# Substitutions in a nanobody designed against YoeB

The target is the putative mRNA interferase YoeB: MEIEFHADALSDREYWMKSGNKIIQKKIGELIIAIGKDPFNGIGKPEPLKYQYTGLWSRRINKEHRLIYKVEENLIKIYSMKGHYY

The starting binder is a nanobody of 119 residues: EVQLVESGGGVVQPGGSLRLSCAASGFTIRNYYLYWYRQAAGIERELIASIGIRGSTYYVDSVKGRFTISRDNSENTMYLQMNSLRAEDTGLYYCATINPRSRRGDDVWGQGTLVTVSS

Backbone model:
């Protein structure tokens, strides 16, 4: 299973690294590992998104932030790891 | 109907420049992740640039510093400015996004615009 990071996700990863928030950094790492093992089940309450975001999935980083990703045949695309999805 | 239409490809000498456009219709690009892929002969289509909803950009190392992705939400169009073109940049260039009408979230793709970099 290959993982492809997109622009907002890379910007968010840099933001979290600079923030010094080790709790969020650790959680994101755990979520990415879990997505790679099973994209649809596991930690972070994975759920499919709706409406204009149909086809994307969300996992909970914490109350305020979500990890947003898409599952393709042999590829996971990570789109965002900061903010709350609507 | 949701469509993406690329334009701006052509034949250019090494070191030259081209600007590709990706015009969207049937949806508004403002809240969508947008990407450029390129396909050279005998190679799988690969992501070369991406622009996020918040305006962040990503480039594969082989084009970084030479290509600039941008979006104009008021024109509903994404662009790829390609400078310092090289022979290895020759290929079919596609824009893509997540299809807003797809239940599975399949991408919608343009038909591609051909870029040929040749002496």
């Amino acid at each position: 299973m290959e993982i492809e990071f997109h622009a907002d996700a890379l910007s968010d990863r840099e933001y979290w690294m600079k923030s010094g928030n080790k709790i969020i950094q650790k959680k994101i790492g755990e979520l990415i590992i879990a997505i790679g093992k099973d994209p649809f089940n596991g930690i972070g309450k994975p759920e499919p998104l709706k409406y204009q975001y149909t086809g994307l999935w969300s996992r909970r980083i914490n109350k305020e932030h979500r990890l947003i990703y898409k599952v393709e045949e042999n590829l996971i695309k990570i789109y965002s790891m900061k903010g709350h999805y609507y | 109907e949701v469509q993406l239409v690329e334009s701006g490809g052509g034949v250019v000498q090494p070191g030259g420049s081209l600007r590709l456009s990706c015009a969207a219709s049937g949806f508004t690009i403002r809240n969508y992740y947008l990407y450029w892929y390129r396909q050279a002969a005998g190679i799988e289509r690969e992501l070369i640039a991406s622009i996020g909803i918040r305006g962040s950009t990503y480039y594969v190392d082989s084009v970084k510093g030479r290509f600039t992705i941008s979006r104009d939400n008021s024109e509903n169009t994404m662009y790829l400015q390609m400078n310092s073109l090289r022979a290895e940049d020759t290929g079919l260039y596609y824009c893509a996004t997540i299809n807003p009408r797809s239940r599975r979230g399949d991408d919608v793709w343009g038909q591609g615009t051909l870029v040929t970099v040749s002496s």

The site spans a YoeB helix carrying A7, D8, S11 and D12, the preceding H6, and strands carrying K70, K77 and Y79. Initially the nanobody's CDR2 lies against the helix, CDR1 covers H6 and Y79, and CDR3 reaches the two lysines. Numbering is sequential along each chain, without an antibody scheme.

All structures and outcomes here are predicted rather than measured, and real binding may differ.

## Variant 1: Y33W

Y33W in CDR1 comes out ahead in the prediction and becomes the running best. The tyrosine rests against target D8 and Y79. Tryptophan keeps both, hydrogen bonds to D8 and reaches target Y53, L56 and Y85, so its larger ring probably fills this mostly aromatic patch better.

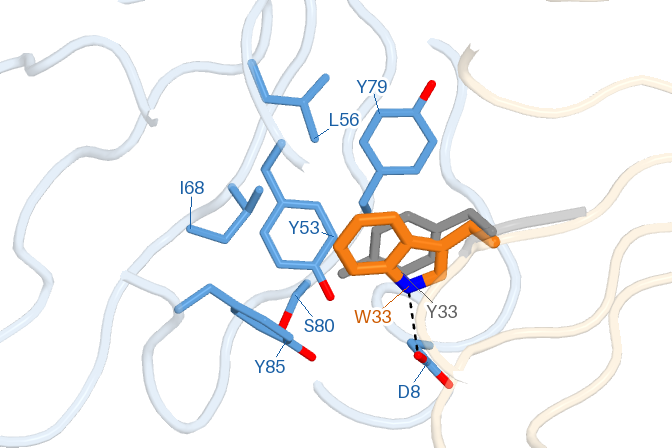
Y33W with the old side chain gray, the new one orange, and target residues, including D8, Y53, Y79 and Y85, blue. Here and below, any dashes link polar atoms that lie close in one sampled model; the text counts only contacts that most of the models share.

## Variant 2: I98S

With I98S in CDR3, predicted binding is much stronger, and the substitution is carried forward. Isoleucine touches target L56 and Y79, serine only Y79. Losing hydrophobic contact usually costs something, but here it may relieve crowding: binder W33 now reaches target I68, and binder Y32 bonds to the backbone of target Q52.

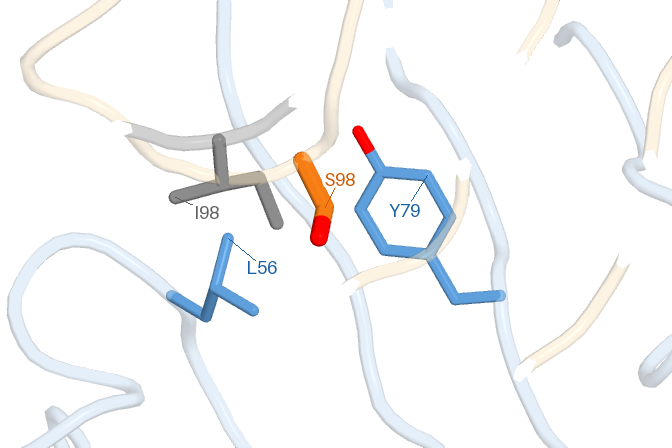
I98S beside target L56 and Y79.

## Variant 3: R30S and W33Y

The CDR1 pair R30S and W33Y falls far behind the running best in the prediction and is dropped. Binder R30 has no persistent partner, whereas W33 is extensively engaged around target D8 and Y79. The missing tryptophan is the likelier cause, but the variant cannot be placed reliably and the substitutions are not separated.

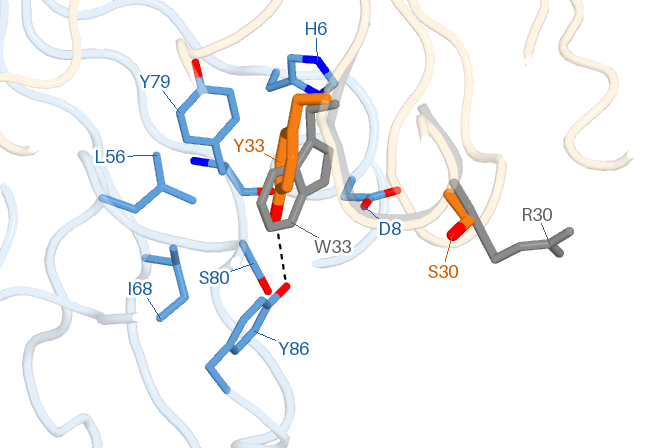
W33Y and R30S, with target residues including H6, D8 and Y79.

## Variant 4: Y32S and R103P

Combining Y32S in CDR1 with R103P in CDR3 makes the nanobody more likely to bind, by the model, and both join the running best. Serine gives up the tyrosine's contacts with target Q52, while neighbouring binder N31 gains a hydrogen bond to target Y53. Proline replaces an unengaged arginine, grazes target T54 and G55, and may stiffen the loop. Either substitution could be responsible.

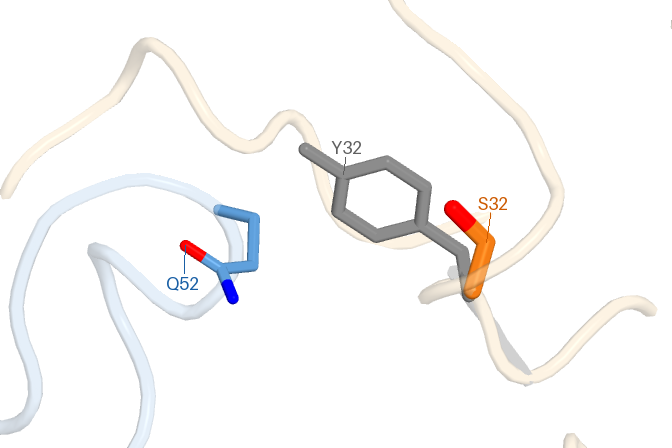
Y32S beside target Q52.

## Variant 5: W33Y

On its own, the reversion W33Y is predicted to be severely damaging, so tryptophan stays. Tyrosine finds a hydrogen bond to target Y86, but loses those to D8 and the Y79 backbone, along with packing against H6, Y53 and Y85. The broader indole ring appears to anchor the interface.

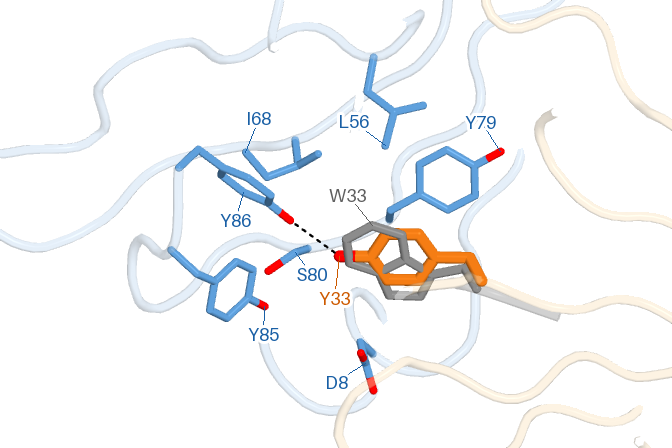
W33Y among target D8, L56, Y79, Y85 and Y86.

## Variant 6: S98I

Restoring isoleucine with S98I leaves predicted binding much weaker, and serine is retained. In the running best, serine hydrogen bonds to target K70. Isoleucine's side chain cannot, and although it adds packing against target L56 and Y79, its branched bulk again seems a poor fit.

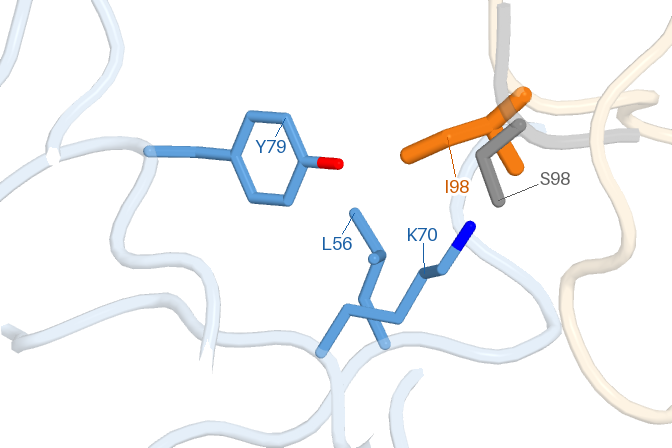
S98I with target L56, K70 and Y79.

## Variant 7: P100L

P100L in CDR3 comes out far behind in the prediction and is discarded. Proline only brushes target Y51, Q52 and T54. Leucine's backbone bonds to target K70 while binder S98 and G105 lose their bonds to that lysine, suggesting an unfavourable rearrangement of the loop.

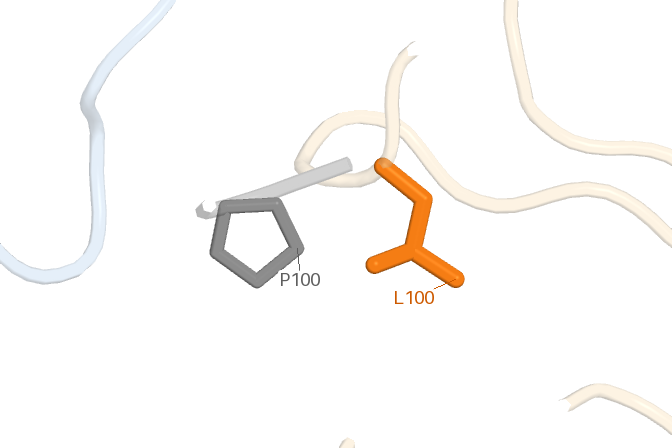
P100L, with the old binder laid onto the new pose and no target residue near enough to draw.

## Variant 8: P100N

P100N is predicted to be tolerated, without a gain, so proline stays. Like proline, asparagine makes only glancing contact, here with target T54 and G55. The proline ring is apparently dispensable when the replacement is small and polar.

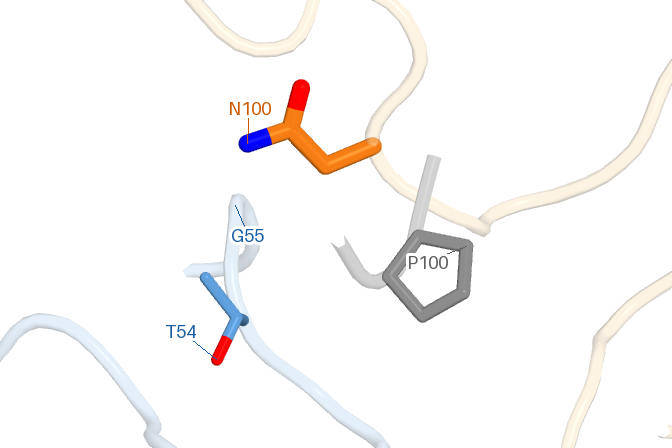
P100N near target T54 and G55, with the old binder superposed on the new pose.

## Variant 9: W33Y and D107S

Predicted binding is weaker with W33Y plus the CDR3 substitution D107S, and neither is kept. Tyrosine again loses target Y53 and Y85, while serine trades salt bridges with target K70 and K77 for a hydrogen bond to K70. The setback is smaller than with W33Y alone, so it does not show that D107S is harmful.

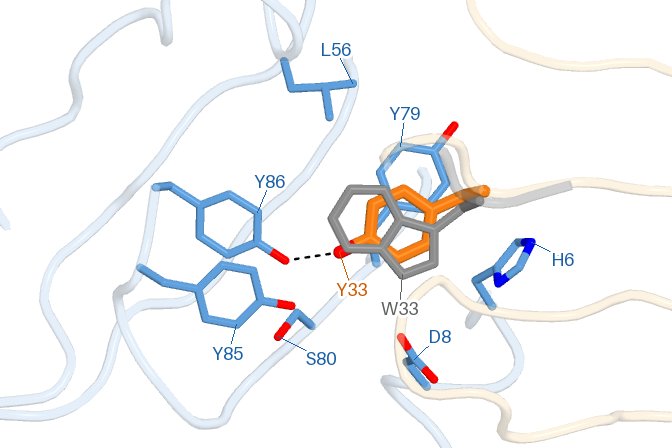
W33Y with target residues including H6, D8, Y79 and Y86.

## Variant 10: D107E

D107E makes the nanobody less likely to bind, by the model, and aspartate remains. Both acids pair with target K70 and K77, and both sit near the like-charged target E72. These contacts do not explain the result, though binder L34 and S56 lose backbone hydrogen bonds elsewhere.

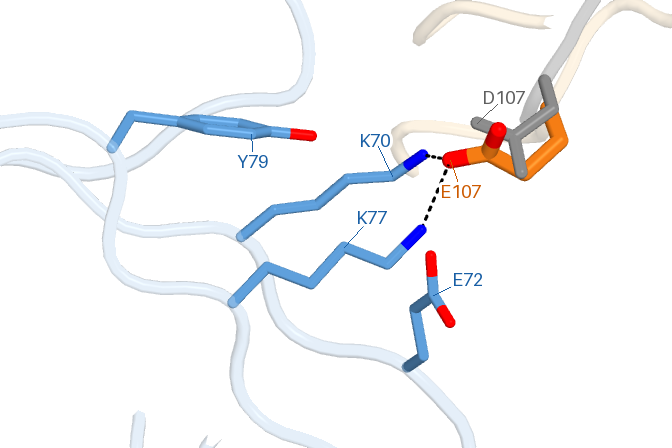
D107E among target K70, E72, K77 and Y79.

## Variant 11: Y35W and S56L

Together, Y35W in CDR1 and S56L in CDR2 are predicted to be very damaging and are dropped. The new tryptophan keeps target H6 but exchanges Y79 for K77. Leucine touches target S11 but forfeits serine's hydrogen bonds to D8 and S11. Added bulk, a looser hold on the helix, or both could account for the loss.

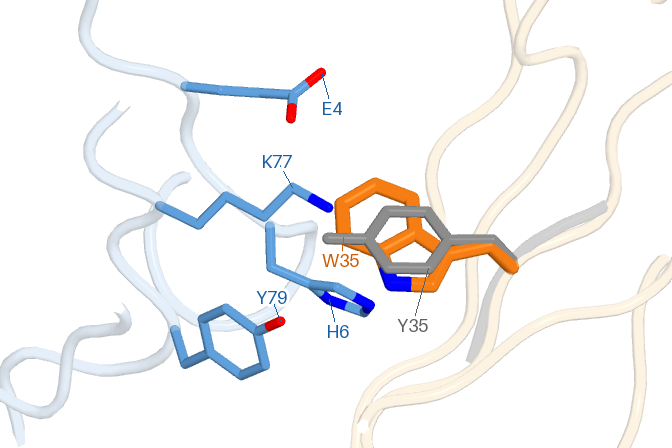
Y35W with target E4, H6, K77 and Y79.

## Variant 12: Y58H

Y58H in CDR2 comes out about level in the prediction, leaving the running best unchanged. Histidine lies against target A7 and L10 as tyrosine does, so either flat ring seems enough for this small nonpolar patch.

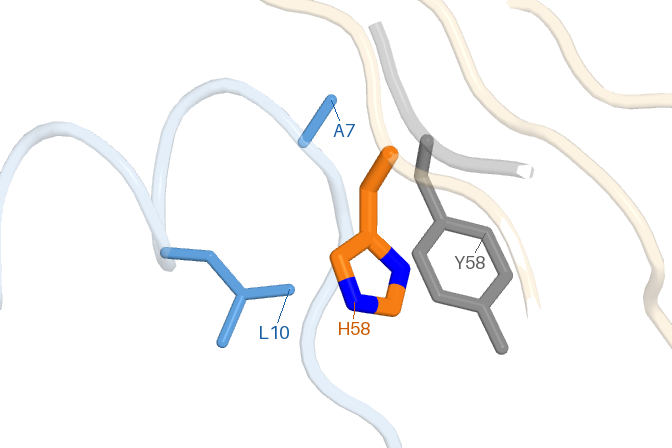
Y58H against target A7 and L10.

## Variant 13: S98P

Predicted binding hardly changes with S98P, which is not adopted. Proline gives up serine's hydrogen bond to target K70 and rests against target L56 and Y79. Since isoleucine touches those too, compactness probably matters more here than any particular contact.

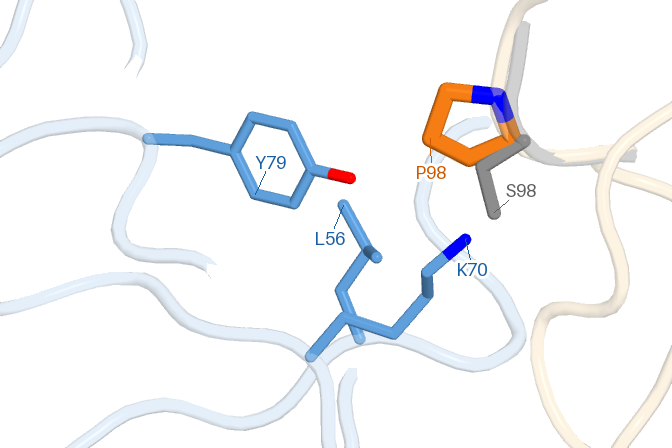
S98P with target L56, K70 and Y79.

## Variant 14: W33V and I53R

W33V with I53R in CDR2 is far less likely to bind, by the model, and is discarded. In the running best both positions hydrogen bond to target D8, but the variant has no reliable placement to compare. Valine is presumably too small to replace the indole, and the arginine's contribution is unknown.

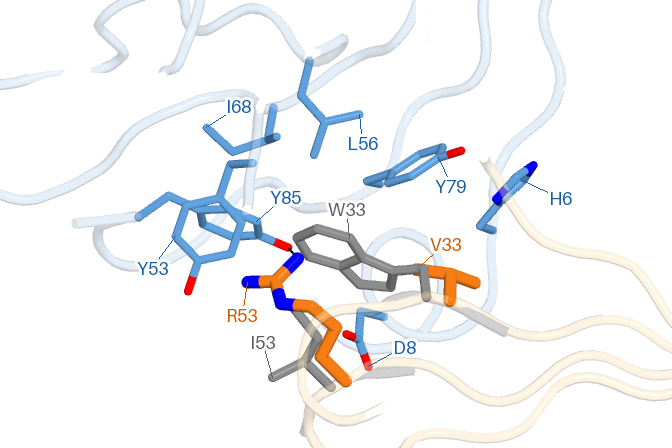
W33V and I53R, with target residues including D8, Y53, Y79 and Y85.

## Variant 15: N31Q

N31Q in CDR1 comes out behind in the prediction, so asparagine stays. Asparagine touches target Q52 and Y53 and hydrogen bonds to the latter. Glutamine retains only Q52, perhaps because its extra methylene carries the amide out of position.

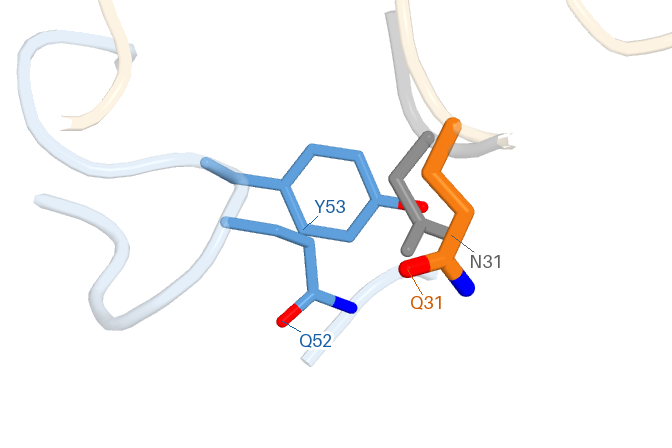
N31Q beside target Q52 and Y53.

## Variant 16: S56H

S56H is predicted to be neutral and is not carried forward. Histidine loses serine's side-chain bond to target D8, but keeps the backbone bond, the packing against target A7 and D8, and a hydrogen bond to S11. A larger residue seems acceptable if it preserves most of these contacts.

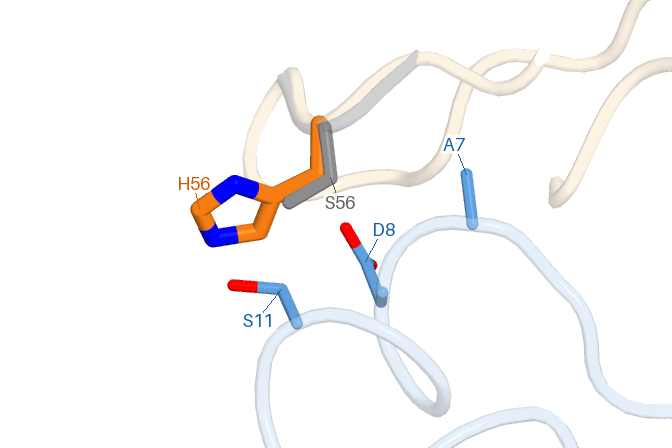
S56H against target A7, D8 and S11.

## Variant 17: N31F

With N31F the nanobody is about as likely to bind, by the model, and the running best stands. Phenylalanine cannot make asparagine's hydrogen bond but still touches both target Q52 and Y53. Set beside glutamine, this suggests that contact with Y53 counts for more than the bond.

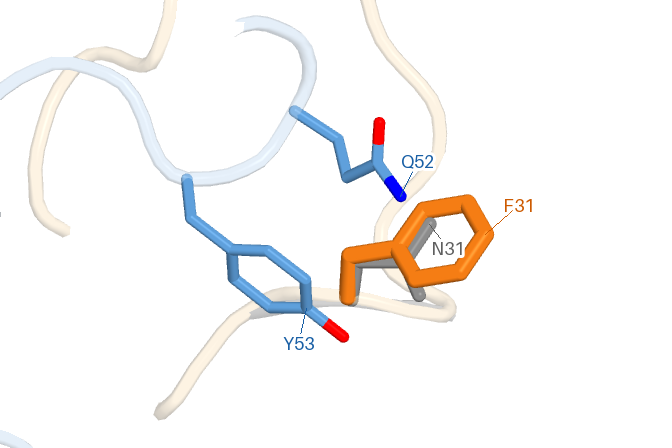
N31F beside target Q52 and Y53.

## Variant 18: G52I and G105Q

Predicted binding is far weaker with G52I in CDR2 and G105Q in CDR3, so both glycines stay. Binder G52 skims target H6, A7 and D8, and the G105 backbone bonds to target K70. The variant docks differently, with isoleucine on target E2, E4 and L75 and glutamine grazing target Q52. Possibly the original arrangement lacks room for one or both side chains.

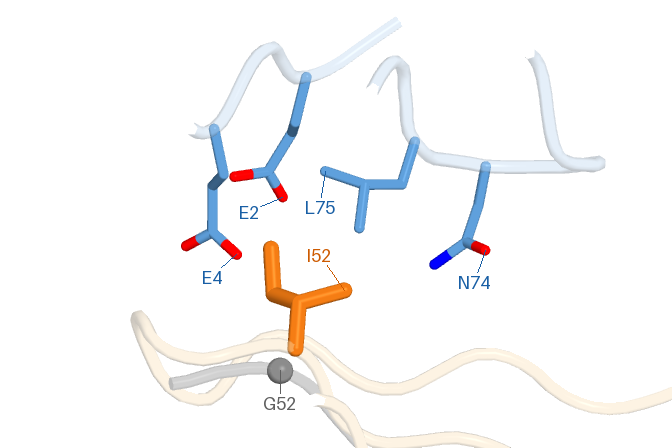
G52I near target E2, E4, N74 and L75, with the old binder laid onto the new pose.

## Variant 19: P100I

P100I is predicted to be strongly damaging and is not kept. Isoleucine replaces proline's light contacts with packing against target Y53 and L56, but binder W33, L34 and S50 all lose contact with target H6. As with leucine, hydrophobic bulk here appears to disturb other interactions.

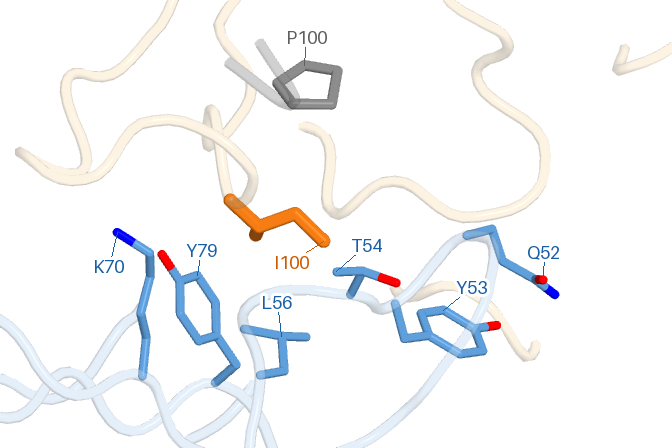
P100I near target residues including Y53 and L56, with the old binder superposed on the new pose.

## The overall best design

The overall best carries Y32S, Y33W, I98S and R103P, and comes out far ahead of the start in the prediction, with a confidently modelled interface.

Its sequence is: EVQLVESGGGVVQPGGSLRLSCAASGFTIRNSWLYWYRQAAGIERELIASIGIRGSTYYVDSVKGRFTISRDNSENTMYLQMNSLRAEDTGLYYCATSNPRSPRGDDVWGQGTLVTVSS

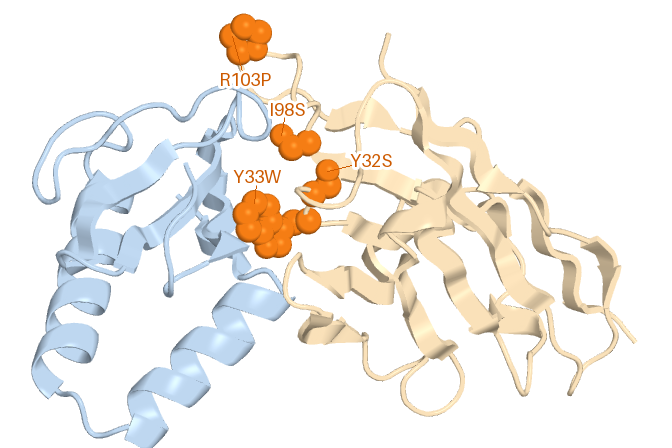
The final complex, with the target pale blue, the binder pale orange, and side chains that differ from the start as orange spheres.

## What YoeB wants from a binder

The predictions most clearly favor tryptophan at binder position 33, spanning target D8, Y53, Y79 and Y85, and a compact serine or proline at 98. Binder position 31 does best touching target Y53, through asparagine or phenylalanine, and 100 takes proline or asparagine. Binder S32 and P103 are supported only as a pair.

Along the target helix, the model accepts serine or histidine at binder 56 and tyrosine or histidine at 58, while binder R54, never substituted, pairs with target D12. At binder 107, facing target K70 and K77, it prefers aspartate to glutamate.

The predictions disfavor smaller residues at binder 33, isoleucine at 98, leucine or isoleucine at 100, and glutamine at 31. They also argue against the bulkier pairs Y35W with S56L and G52I with G105Q.